Designing an antibody Fv against a ribonuclease P protein

The starting design is an antibody Fv modelled against the protein component of ribonuclease P from Candidatus Borkfalkia. It sits across the target's strands and the neighbouring helices and loops.

Target sequence: MYTRLKKNNEFQRLFTRGKKCFSPALIILYMPSDRMRLGVCVSKKHGKSVRRNRIKRLLREAFRRECPLFPRGYSVILIPKQAEEYSLSAFEKSLHSAMTREGLLK

Starting design: VH: QVQLQESGAEVMKPGASVKISCKATGYTSTSQVTEWVKQRPGHGLEWIGEIWEGFGFTYYNEKFKGKATFTADTSSNTAYMQLSSLTSEDSAVYYCARLAEEDTYWGQGTTLTVSS VL: DIELTQSPATLSVTPGDSVSLSCRASQSVKKNLHWYQQKSHESPRLLIKYTSQLASGIPSRFSGSGSGTDFTLSINSVETEDFGMYFCQQIGSPPYTFGGGTKLEIK

This is the structural model for those sequences.
């Protein structure tokens, strides 16, 4: 299980000090933490409010599915790349492959 | 495909400031991050930093803090780098880039010459 | 900052030769290393991403290997269009530093 990043300074810390990794559907920022934490960043370039909220829900669900595979706590920000369509499976695959490459999964 | 178009070459006097632009165009979606790179003969490539367009976050290489300032206009897909207090050491080619996983996109470079 | 040391500084070869270029990092970057080619008066061109993945449109004579701190770019049967500068870049942690480059030149 994970908690959400809430404060702007938590986001700022990850943007300035976190490790950045790229994947087909996502840009991922991460750093060690005492527990699993998730922030999602979706801008107006991804669409209007309803579309952005759907993207956020997909990102959170993808992270929730991968969360048990982490052997320790990390703070993570997920940022979707611009696309015509967004899917849970694309986000989940991108997250899994990037975190495997970084050596963060069991 | 994304294309990055930089502003044209600049000749400046010491102590001045200059603002280099980087406009993104293209059909495919890319990352929201613009990177800036300096290249001098004999000094290779130096990463200056990056701006996360639309989120208001920047990261500066410590070597360039106080020298470079990043801004962006998300409505025009244009990122900017301002260089202040110019010296001859700022004479270089400056690239903007988007370092996406599938492809890396580079601007054509902006030549800056700082001379008395 | 993570320093990247490229060697040799210059390689003089004849077309058809096979070569290897080295990039060594001062600390582990895992597989987060890119290779670029830069010809005179041009922007860098991505050759290899994430140590060993061939970039789009790059000929298969280019390959990359390594992990952690030691990385190699290999060119099997160098062609005349391959002469120029080659740079490695680490993208594991900011600042995303570059190596000093290797010049591949005709003998």
């Amino acid at each position: 299980m994970y908690t959400r990043l809430k404060k702007n300074n938590e986001f700022q810390r990850l943007f300035t000090r976190g490790k950045k990794c790229f994947s087909p559907a996502l840009i991922i920022l991460y750093m060690p933490s005492d527990r699993m934490r998730l922030g999602v960043c979706v801008s107006k370039k991804h669409g209007k409010s309803v579309r952005r909220n759907r993207i956020k829900r997909l990102l959170r669900e993808a992270f929730r599915r991968e969360c048990p595979l982490f052997p320790r706590g990390y703070s993570v920000i997920l940022i979707p790349k611009q696309a015509e369509e967004y899917s849970l499976s694309a986000f989940e695959k991108s997250l899994h492959s990037a975190m495997t490459r970084e050596g963060l999964l069991k | 495909q994304v294309q990055l178009q930089e502003s044209g070459a600049e000749v400046m006097k010491p102590g001045a400031s200059v603002k280099i632009s980087c406009k993104a165009t293209g059909y495919t979606s890319t990352s929201q991050v613009t990177e800036w790179v300096k290249q001098r003969p004999g000094h290779g490539l130096e990463w200056i930093g990056e701006i996360w367009e639309g989120f208001g976050f920047t990261y500066y290489n410590e070597k360039f803090k106080g020298k470079a300032t990043f801004t962006a206009d998300t409505s025009s897909n244009t990122a900017y780098m301002q260089l202040s207090s110019l010296t001859s050491e700022d004479s270089a080619v400056y690239y903007c880039a988007r370092l996406a996983e599938e492809d890396t996109y580079w601007g054509q470079g902006t030549t800056l010459t700082v001379s008395s | 900052d993570i320093e990247l040391t490229q060697s040799p500084a210059t390689l003089s070869v004849t077309p058809g030769d096979s070569v290897s270029l080295s990039c060594r990092a001062s600390q582990s970057v895992k597989k987060n290393l890119h290779w670029y080619q830069q010809k005179s008066h041009e922007s860098p061109r991505l050759l290899i991403k994430y140590t060993s993945q061939l970039a789009s449109g790059i000929p298969s004579r280019f390959s990359g290997s390594g992990s952690g701190t030691d990385f190699t770019l290999s060119i099997n049967s160098v062609e005349t269009e391959d002469f120029g500068m080659y740079f490695c870049q680490q993208i594991g942690s900011p600042p995303y530093t570059f190596g000093g480059g290797t010049k591949l030149e005709i003998k």

Numbering runs sequentially along each chain. In CDR-H2, heavy-chain Trp52, Phe55 and Phe57 cover a largely hydrophobic patch that includes target Phe15, Ile27, Leu29, Cys41 and Ile79. Heavy-chain Glu35 and Glu50 form salt bridges with target Lys20, while CDR-H3 lies along target Phe22 to Pro24. The light chain reaches target Arg101 and Glu102.

Each candidate is compared with the parent sequence, meaning the best design so far. All structures and binding effects described here are computed predictions, not measurements.

1. Light-chain Tyr50, in CDR-L2, hydrogen-bonds to the backbone of target Phe22 and rests against target Arg101. Is binding lost with Y50Q? Prediction: No, it's preserved. Glutamine finds no lasting partner and the pose shifts, losing a salt bridge to target Lys20 and hydrogen bonds to target Glu102. New contacts may compensate: heavy-chain Thr30 meets target Lys45, and light-chain Tyr96 hydrogen-bonds to target Lys20. The parent sequence stays.

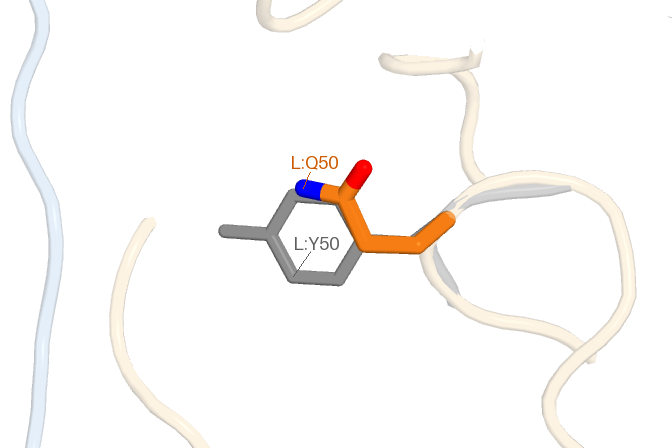
Light-chain Y50Q, with the old binder laid onto the new pose, the old side chain gray and the new one orange; target residues, blue in close-ups, are too distant to be drawn here. Throughout, dashed lines are the polar contacts of just the one model drawn; the discussion ignores those that don't recur across predictions.

2. Heavy-chain Ser29, in CDR-H1, hydrogen-bonds to the backbone of target Gln82. Does S29Y weaken binding? Prediction: No, binding looks unaffected. Tyrosine lies against target Lys81 and Ala83, perhaps trading the hydrogen bond for packing of similar value. The mutation is not kept.

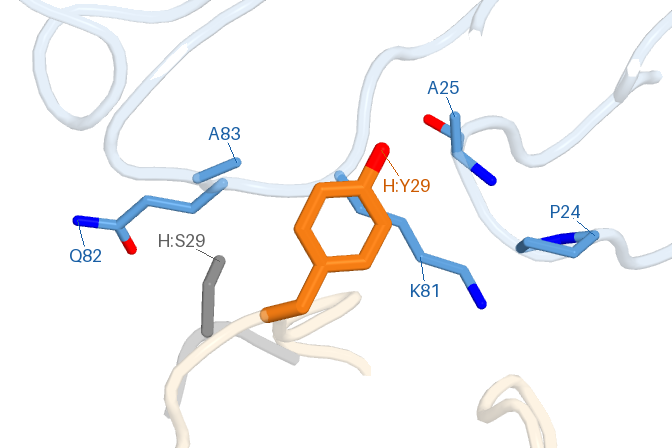
Heavy-chain S29Y with target Pro24, Ala25, Lys81, Gln82 and Ala83.

3. Heavy-chain Ser31, also in CDR-H1, sits against Ile27 on a target strand. Say whether S31I raises binding. Prediction: It doesn't; it lowers it. Although hydrophobic, isoleucine keeps no stable contact with the target, suggesting that its branched side chain fits poorly. A new salt bridge between heavy-chain Glu53 and target Lys45 is not enough to compensate, and serine stays.

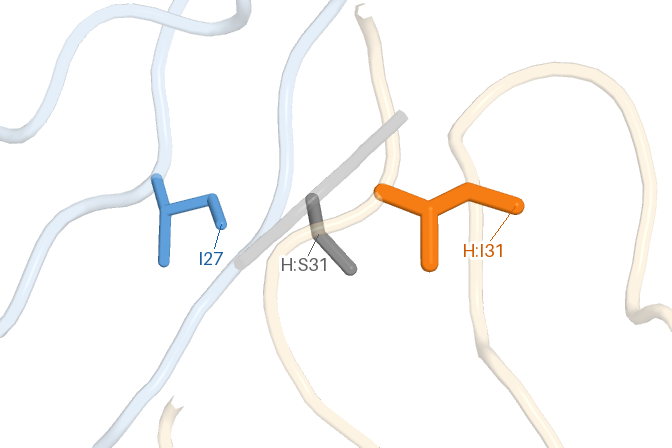
Heavy-chain S31I with target Ile27.

4. Light-chain Gly92, in CDR-L3, only grazes target Lys19. Does the G92T variant enhance binding to the target? Prediction: No, binding is unaltered. Threonine makes the same marginal contact, so there seems to be room for a side chain but little for it to do. Glycine is retained.

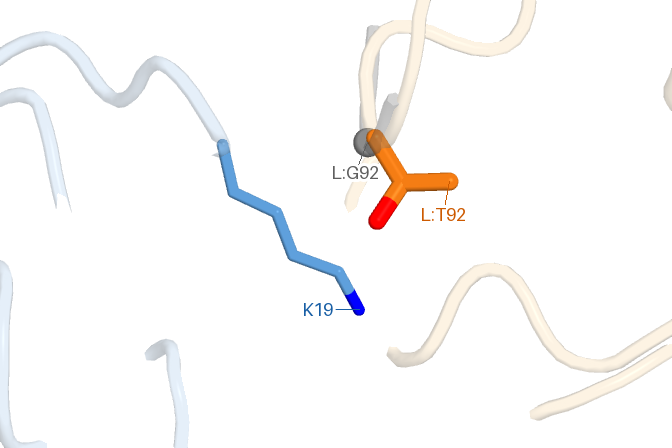
Light-chain G92T with target Lys19.

5. Heavy-chain S31W puts tryptophan in place of the serine that contacts target Ile27. Does it reduce binding to the target? Prediction: Yes, it reduces it. The indole ring settles on no target residue and is probably too bulky to sit where serine does. The parent sequence is unchanged.

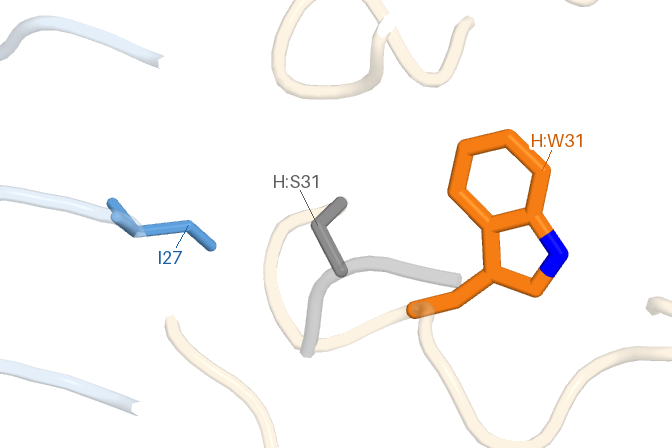
Heavy-chain S31W with target Ile27.

6. Heavy-chain Tyr59, in CDR-H2, leans on Thr16 in a target helix. Tell me whether Y59M affects binding. Prediction: It doesn't appear to. Methionine covers the same threonine, which suggests that a flexible nonpolar chain can stand in for the ring. The mutation is not carried forward.

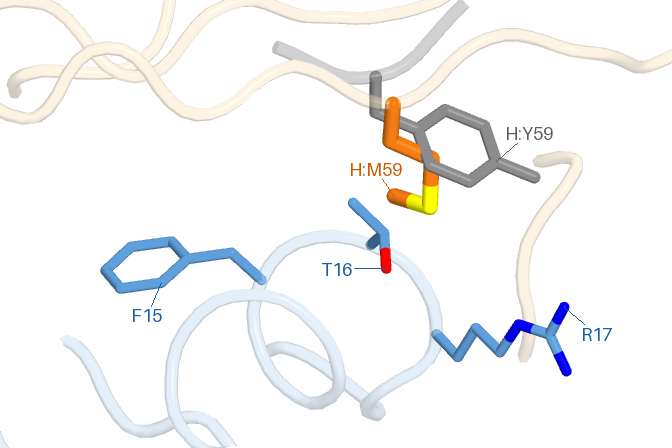
Heavy-chain Y59M with target Phe15, Thr16 and Arg17.

7. Heavy-chain S31Y replaces the serine beside target Ile27 with a residue that carries its hydroxyl on an aromatic ring. Is binding lost with S31Y? Prediction: Yes, binding declines. The complex cannot be modelled reliably, so contacts offer no explanation. Still, isoleucine, tryptophan and tyrosine are all larger than serine, which points to a size limit. Serine remains.

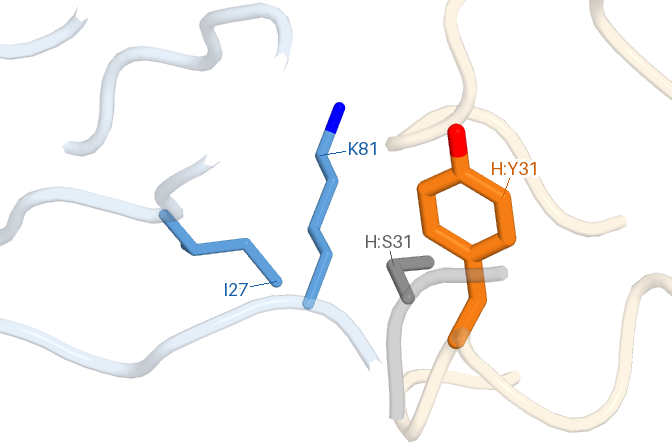
Heavy-chain S31Y with target Ile27 and Lys81.

8. Light-chain Asn32, in CDR-L1, hydrogen-bonds to target Glu102. Does N32H weaken binding? Prediction: No, binding looks unaffected. Histidine keeps that bond and adds packing against the glutamate. Being mostly uncharged, it probably does much the same job as asparagine. The parent sequence stands.

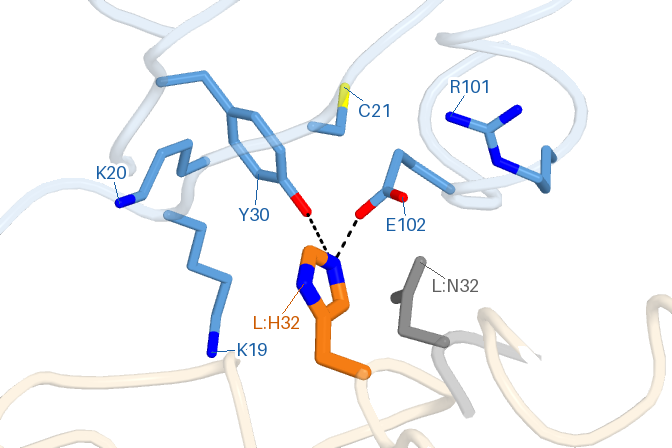
Light-chain N32H with target Lys19, Lys20, Cys21, Tyr30, Arg101 and Glu102.

9. Heavy-chain Gly54 lies among the aromatic residues of CDR-H2 and has no regular contact with the target. Say whether G54D raises binding. Prediction: It does. Aspartate fits against target Ser43 and Lys45, hydrogen-bonding to the first and forming a salt bridge with the second. Elsewhere, heavy-chain Leu99 comes against target Phe22. The short, negatively charged side chain likely suits a site that offers both a hydroxyl and a positive charge. G54D joins the parent sequence.

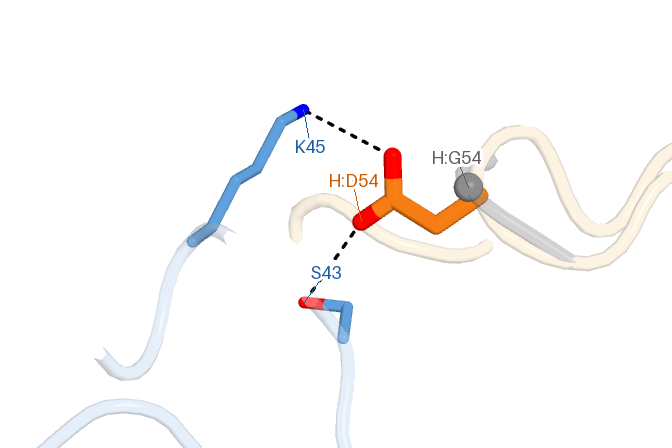
Heavy-chain G54D with target Ser43 and Lys45.

10. In the new parent sequence, heavy-chain Ser29 just brushes target Lys81 and Gln82. Does the S29D variant enhance binding? Prediction: No, binding is unaltered. Aspartate skims target Lys81 without forming a salt bridge, which may be why its charge adds nothing. Heavy-chain Glu101 gains packing with target Phe22 and Ser23, while light-chain Tyr50 loses its hydrogen bond to that phenylalanine's backbone. The mutation is set aside.

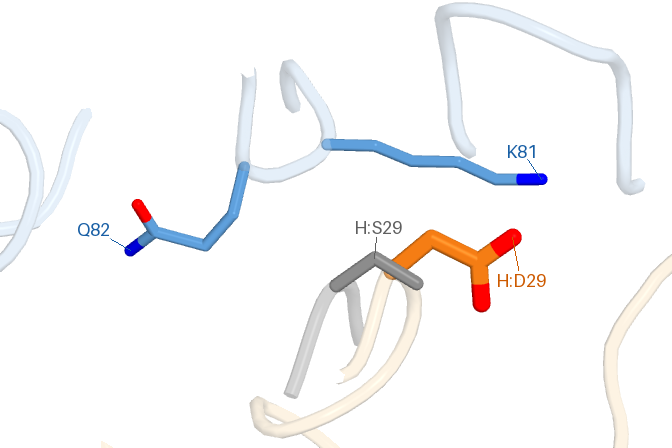
Heavy-chain S29D with target Lys81 and Gln82.

11. Light-chain Ser93, in CDR-L3, makes glancing contact with target Lys19. Does S93A reduce binding to the target? Prediction: No, binding holds. Alanine has no persistent contact, and heavy-chain Leu99 comes away from target Phe22. The serine hydroxyl apparently contributes little. The parent sequence stays.

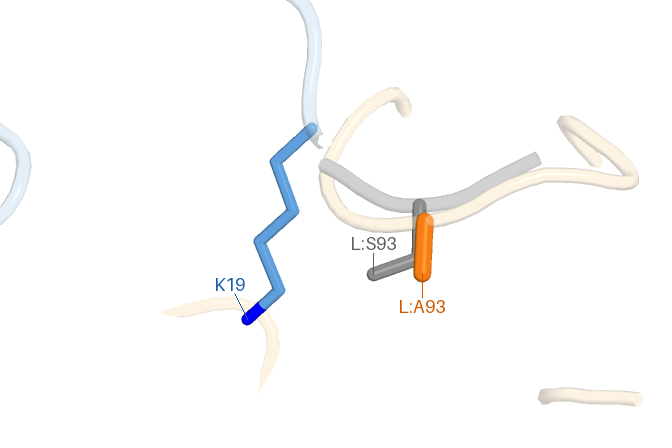
Light-chain S93A with target Lys19.

12. Light-chain S93E replaces that same serine, at the fringe of target Lys19, with an acidic residue. Tell me whether it affects how the Fv binds. Prediction: It doesn't appear to. Glutamate hardly engages the lysine and forms no salt bridge, so merely placing opposite charges near each other seems insufficient. The mutation is not kept.

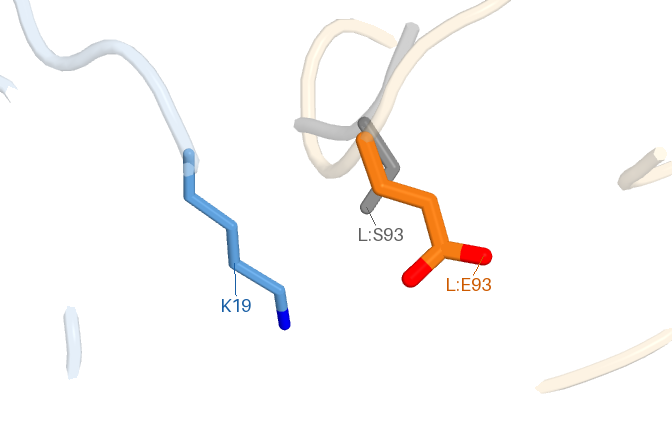
Light-chain S93E with target Lys19.

13. Heavy-chain Asp54 hydrogen-bonds to target Ser43 and pairs with the charge of target Lys45. Is binding lost with D54P? Prediction: Yes, binding declines sharply. Proline still touches target Ser43 but makes neither polar interaction, and light-chain Lys30 loses its packing against target Glu102. The missing carboxylate probably explains part of the drop, and proline's rigid backbone may also strain a loop that accepts glycine or aspartate. Aspartate stays.

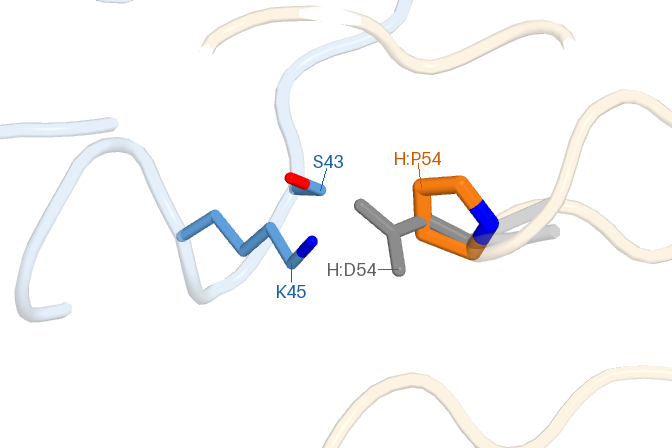
Heavy-chain D54P with target Ser43 and Lys45.

14. Light-chain N32R exchanges the asparagine that hydrogen-bonds to target Glu102 for arginine. Does it weaken binding? Prediction: No, it strengthens it greatly. Arginine forms a salt bridge with target Glu102, hydrogen-bonds to the backbone of target Lys20 and lies along target Lys19. Its reach and positive charge likely supply what asparagine and histidine cannot. Wider changes may contribute too. Hydrogen bonds appear from the heavy-chain Thr58 backbone to target Gln12, from the light-chain Gly92 backbone to target Lys19, and from light-chain Tyr96 to target Lys20. Light-chain Lys30 no longer sits near the like charge of target Lys19, though it gives up its bond to the backbone of target Glu102, and heavy-chain Glu35 loses its salt bridge. N32R joins G54D in the parent sequence.

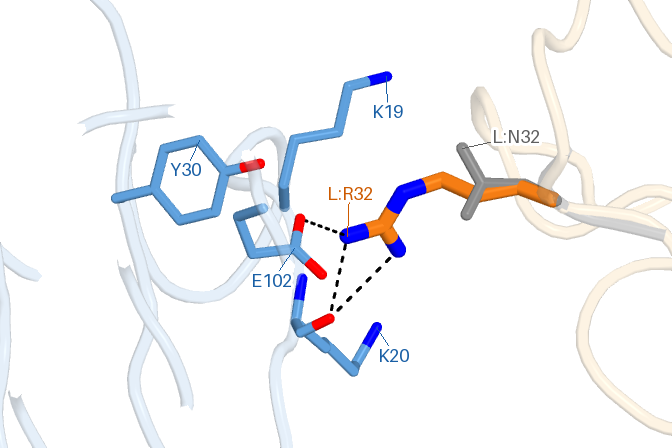
Light-chain N32R, with the old binder laid onto the new pose, beside target Lys19, Lys20, Tyr30 and Glu102.

15. Heavy-chain Leu99, in CDR-H3, now rests against target Lys20 and Phe22. Say whether L99T raises binding. Prediction: It doesn't; binding is flat. The smaller threonine keeps only the phenylalanine contact, suggesting that packing against the lysine is dispensable here. Leucine is retained.

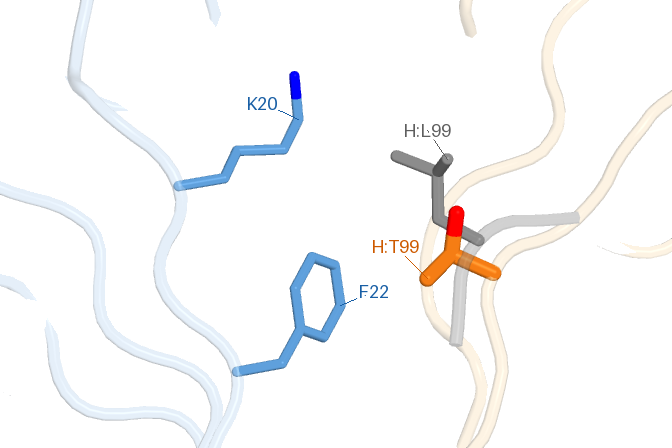
Heavy-chain L99T with target Lys20 and Phe22.

16. Heavy-chain Glu102, in CDR-H3, has no consistent target partner in the parent sequence. Does the charge-reversed E102R variant enhance binding? Prediction: No, binding is unaltered. Arginine finds no partner either, although heavy-chain Tyr59 picks up a contact with target Arg17. Charge probably matters little at a position so loosely involved. The mutation is not adopted.

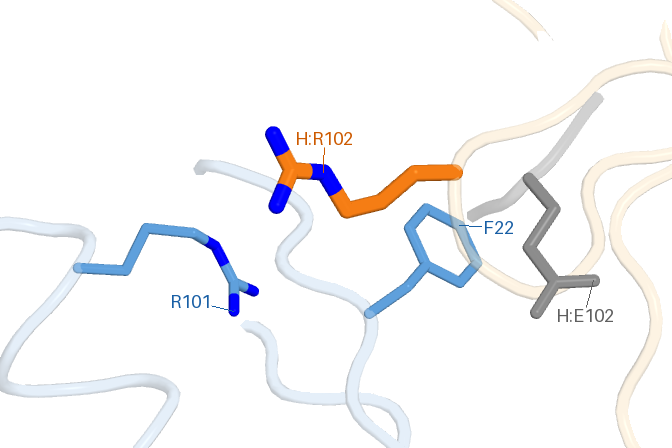
Heavy-chain E102R, with the old binder laid onto the new pose, shown with target Phe22 and Arg101.

17. Heavy-chain Thr28, in CDR-H1, lightly touches target Gln82. Does T28I reduce binding to the target? Prediction: No, binding holds. Isoleucine lets go of that faint contact, which presumably adds little. The parent sequence is unchanged.

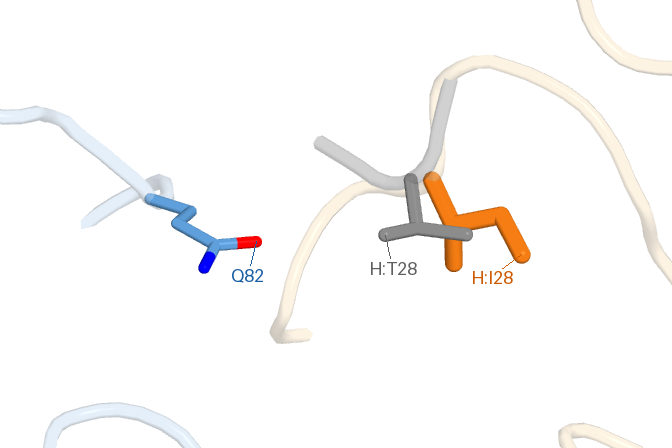
Heavy-chain T28I with target Gln82.

The best design overall carries heavy-chain G54D and light-chain N32R. It is predicted to bind far better than the starting design, and its interface is modelled with confidence.

Final design: VH: QVQLQESGAEVMKPGASVKISCKATGYTSTSQVTEWVKQRPGHGLEWIGEIWEDFGFTYYNEKFKGKATFTADTSSNTAYMQLSSLTSEDSAVYYCARLAEEDTYWGQGTTLTVSS VL: DIELTQSPATLSVTPGDSVSLSCRASQSVKKRLHWYQQKSHESPRLLIKYTSQLASGIPSRFSGSGSGTDFTLSINSVETEDFGMYFCQQIGSPPYTFGGGTKLEIK

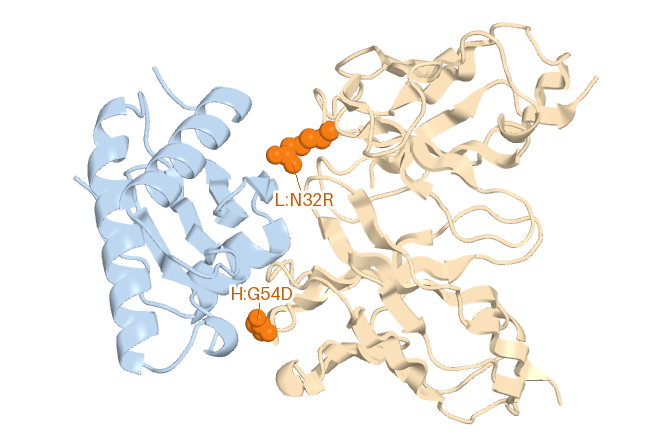
The whole final complex, with the target pale blue, the binder pale orange, and the side chains of heavy-chain G54D and light-chain N32R as orange spheres.

Against this target, the predictions favor an aromatic core flanked by charged residues that reach specific partners. Heavy-chain Trp52, Phe55 and Phe57 cover the hydrophobic surface around target Phe15 and Ile79, while heavy-chain Glu50 and light-chain Tyr96 hold target Lys20. No candidate alters these residues, so their importance is inferred from contacts alone. The predicted gains come from a short acidic side chain at heavy-chain position 54, facing target Ser43 and Lys45, and a long basic one at light-chain position 32, spanning target Glu102 and the target Lys20 backbone.

The mutations tried at heavy-chain positions 28, 29, 59, 99 and 102 and light-chain positions 50, 92 and 93 leave computed binding about the same, including added charges that form no salt bridge. The predictions favor keeping heavy-chain position 31 small, avoiding isoleucine and large aromatics there, and keeping proline out of heavy-chain position 54.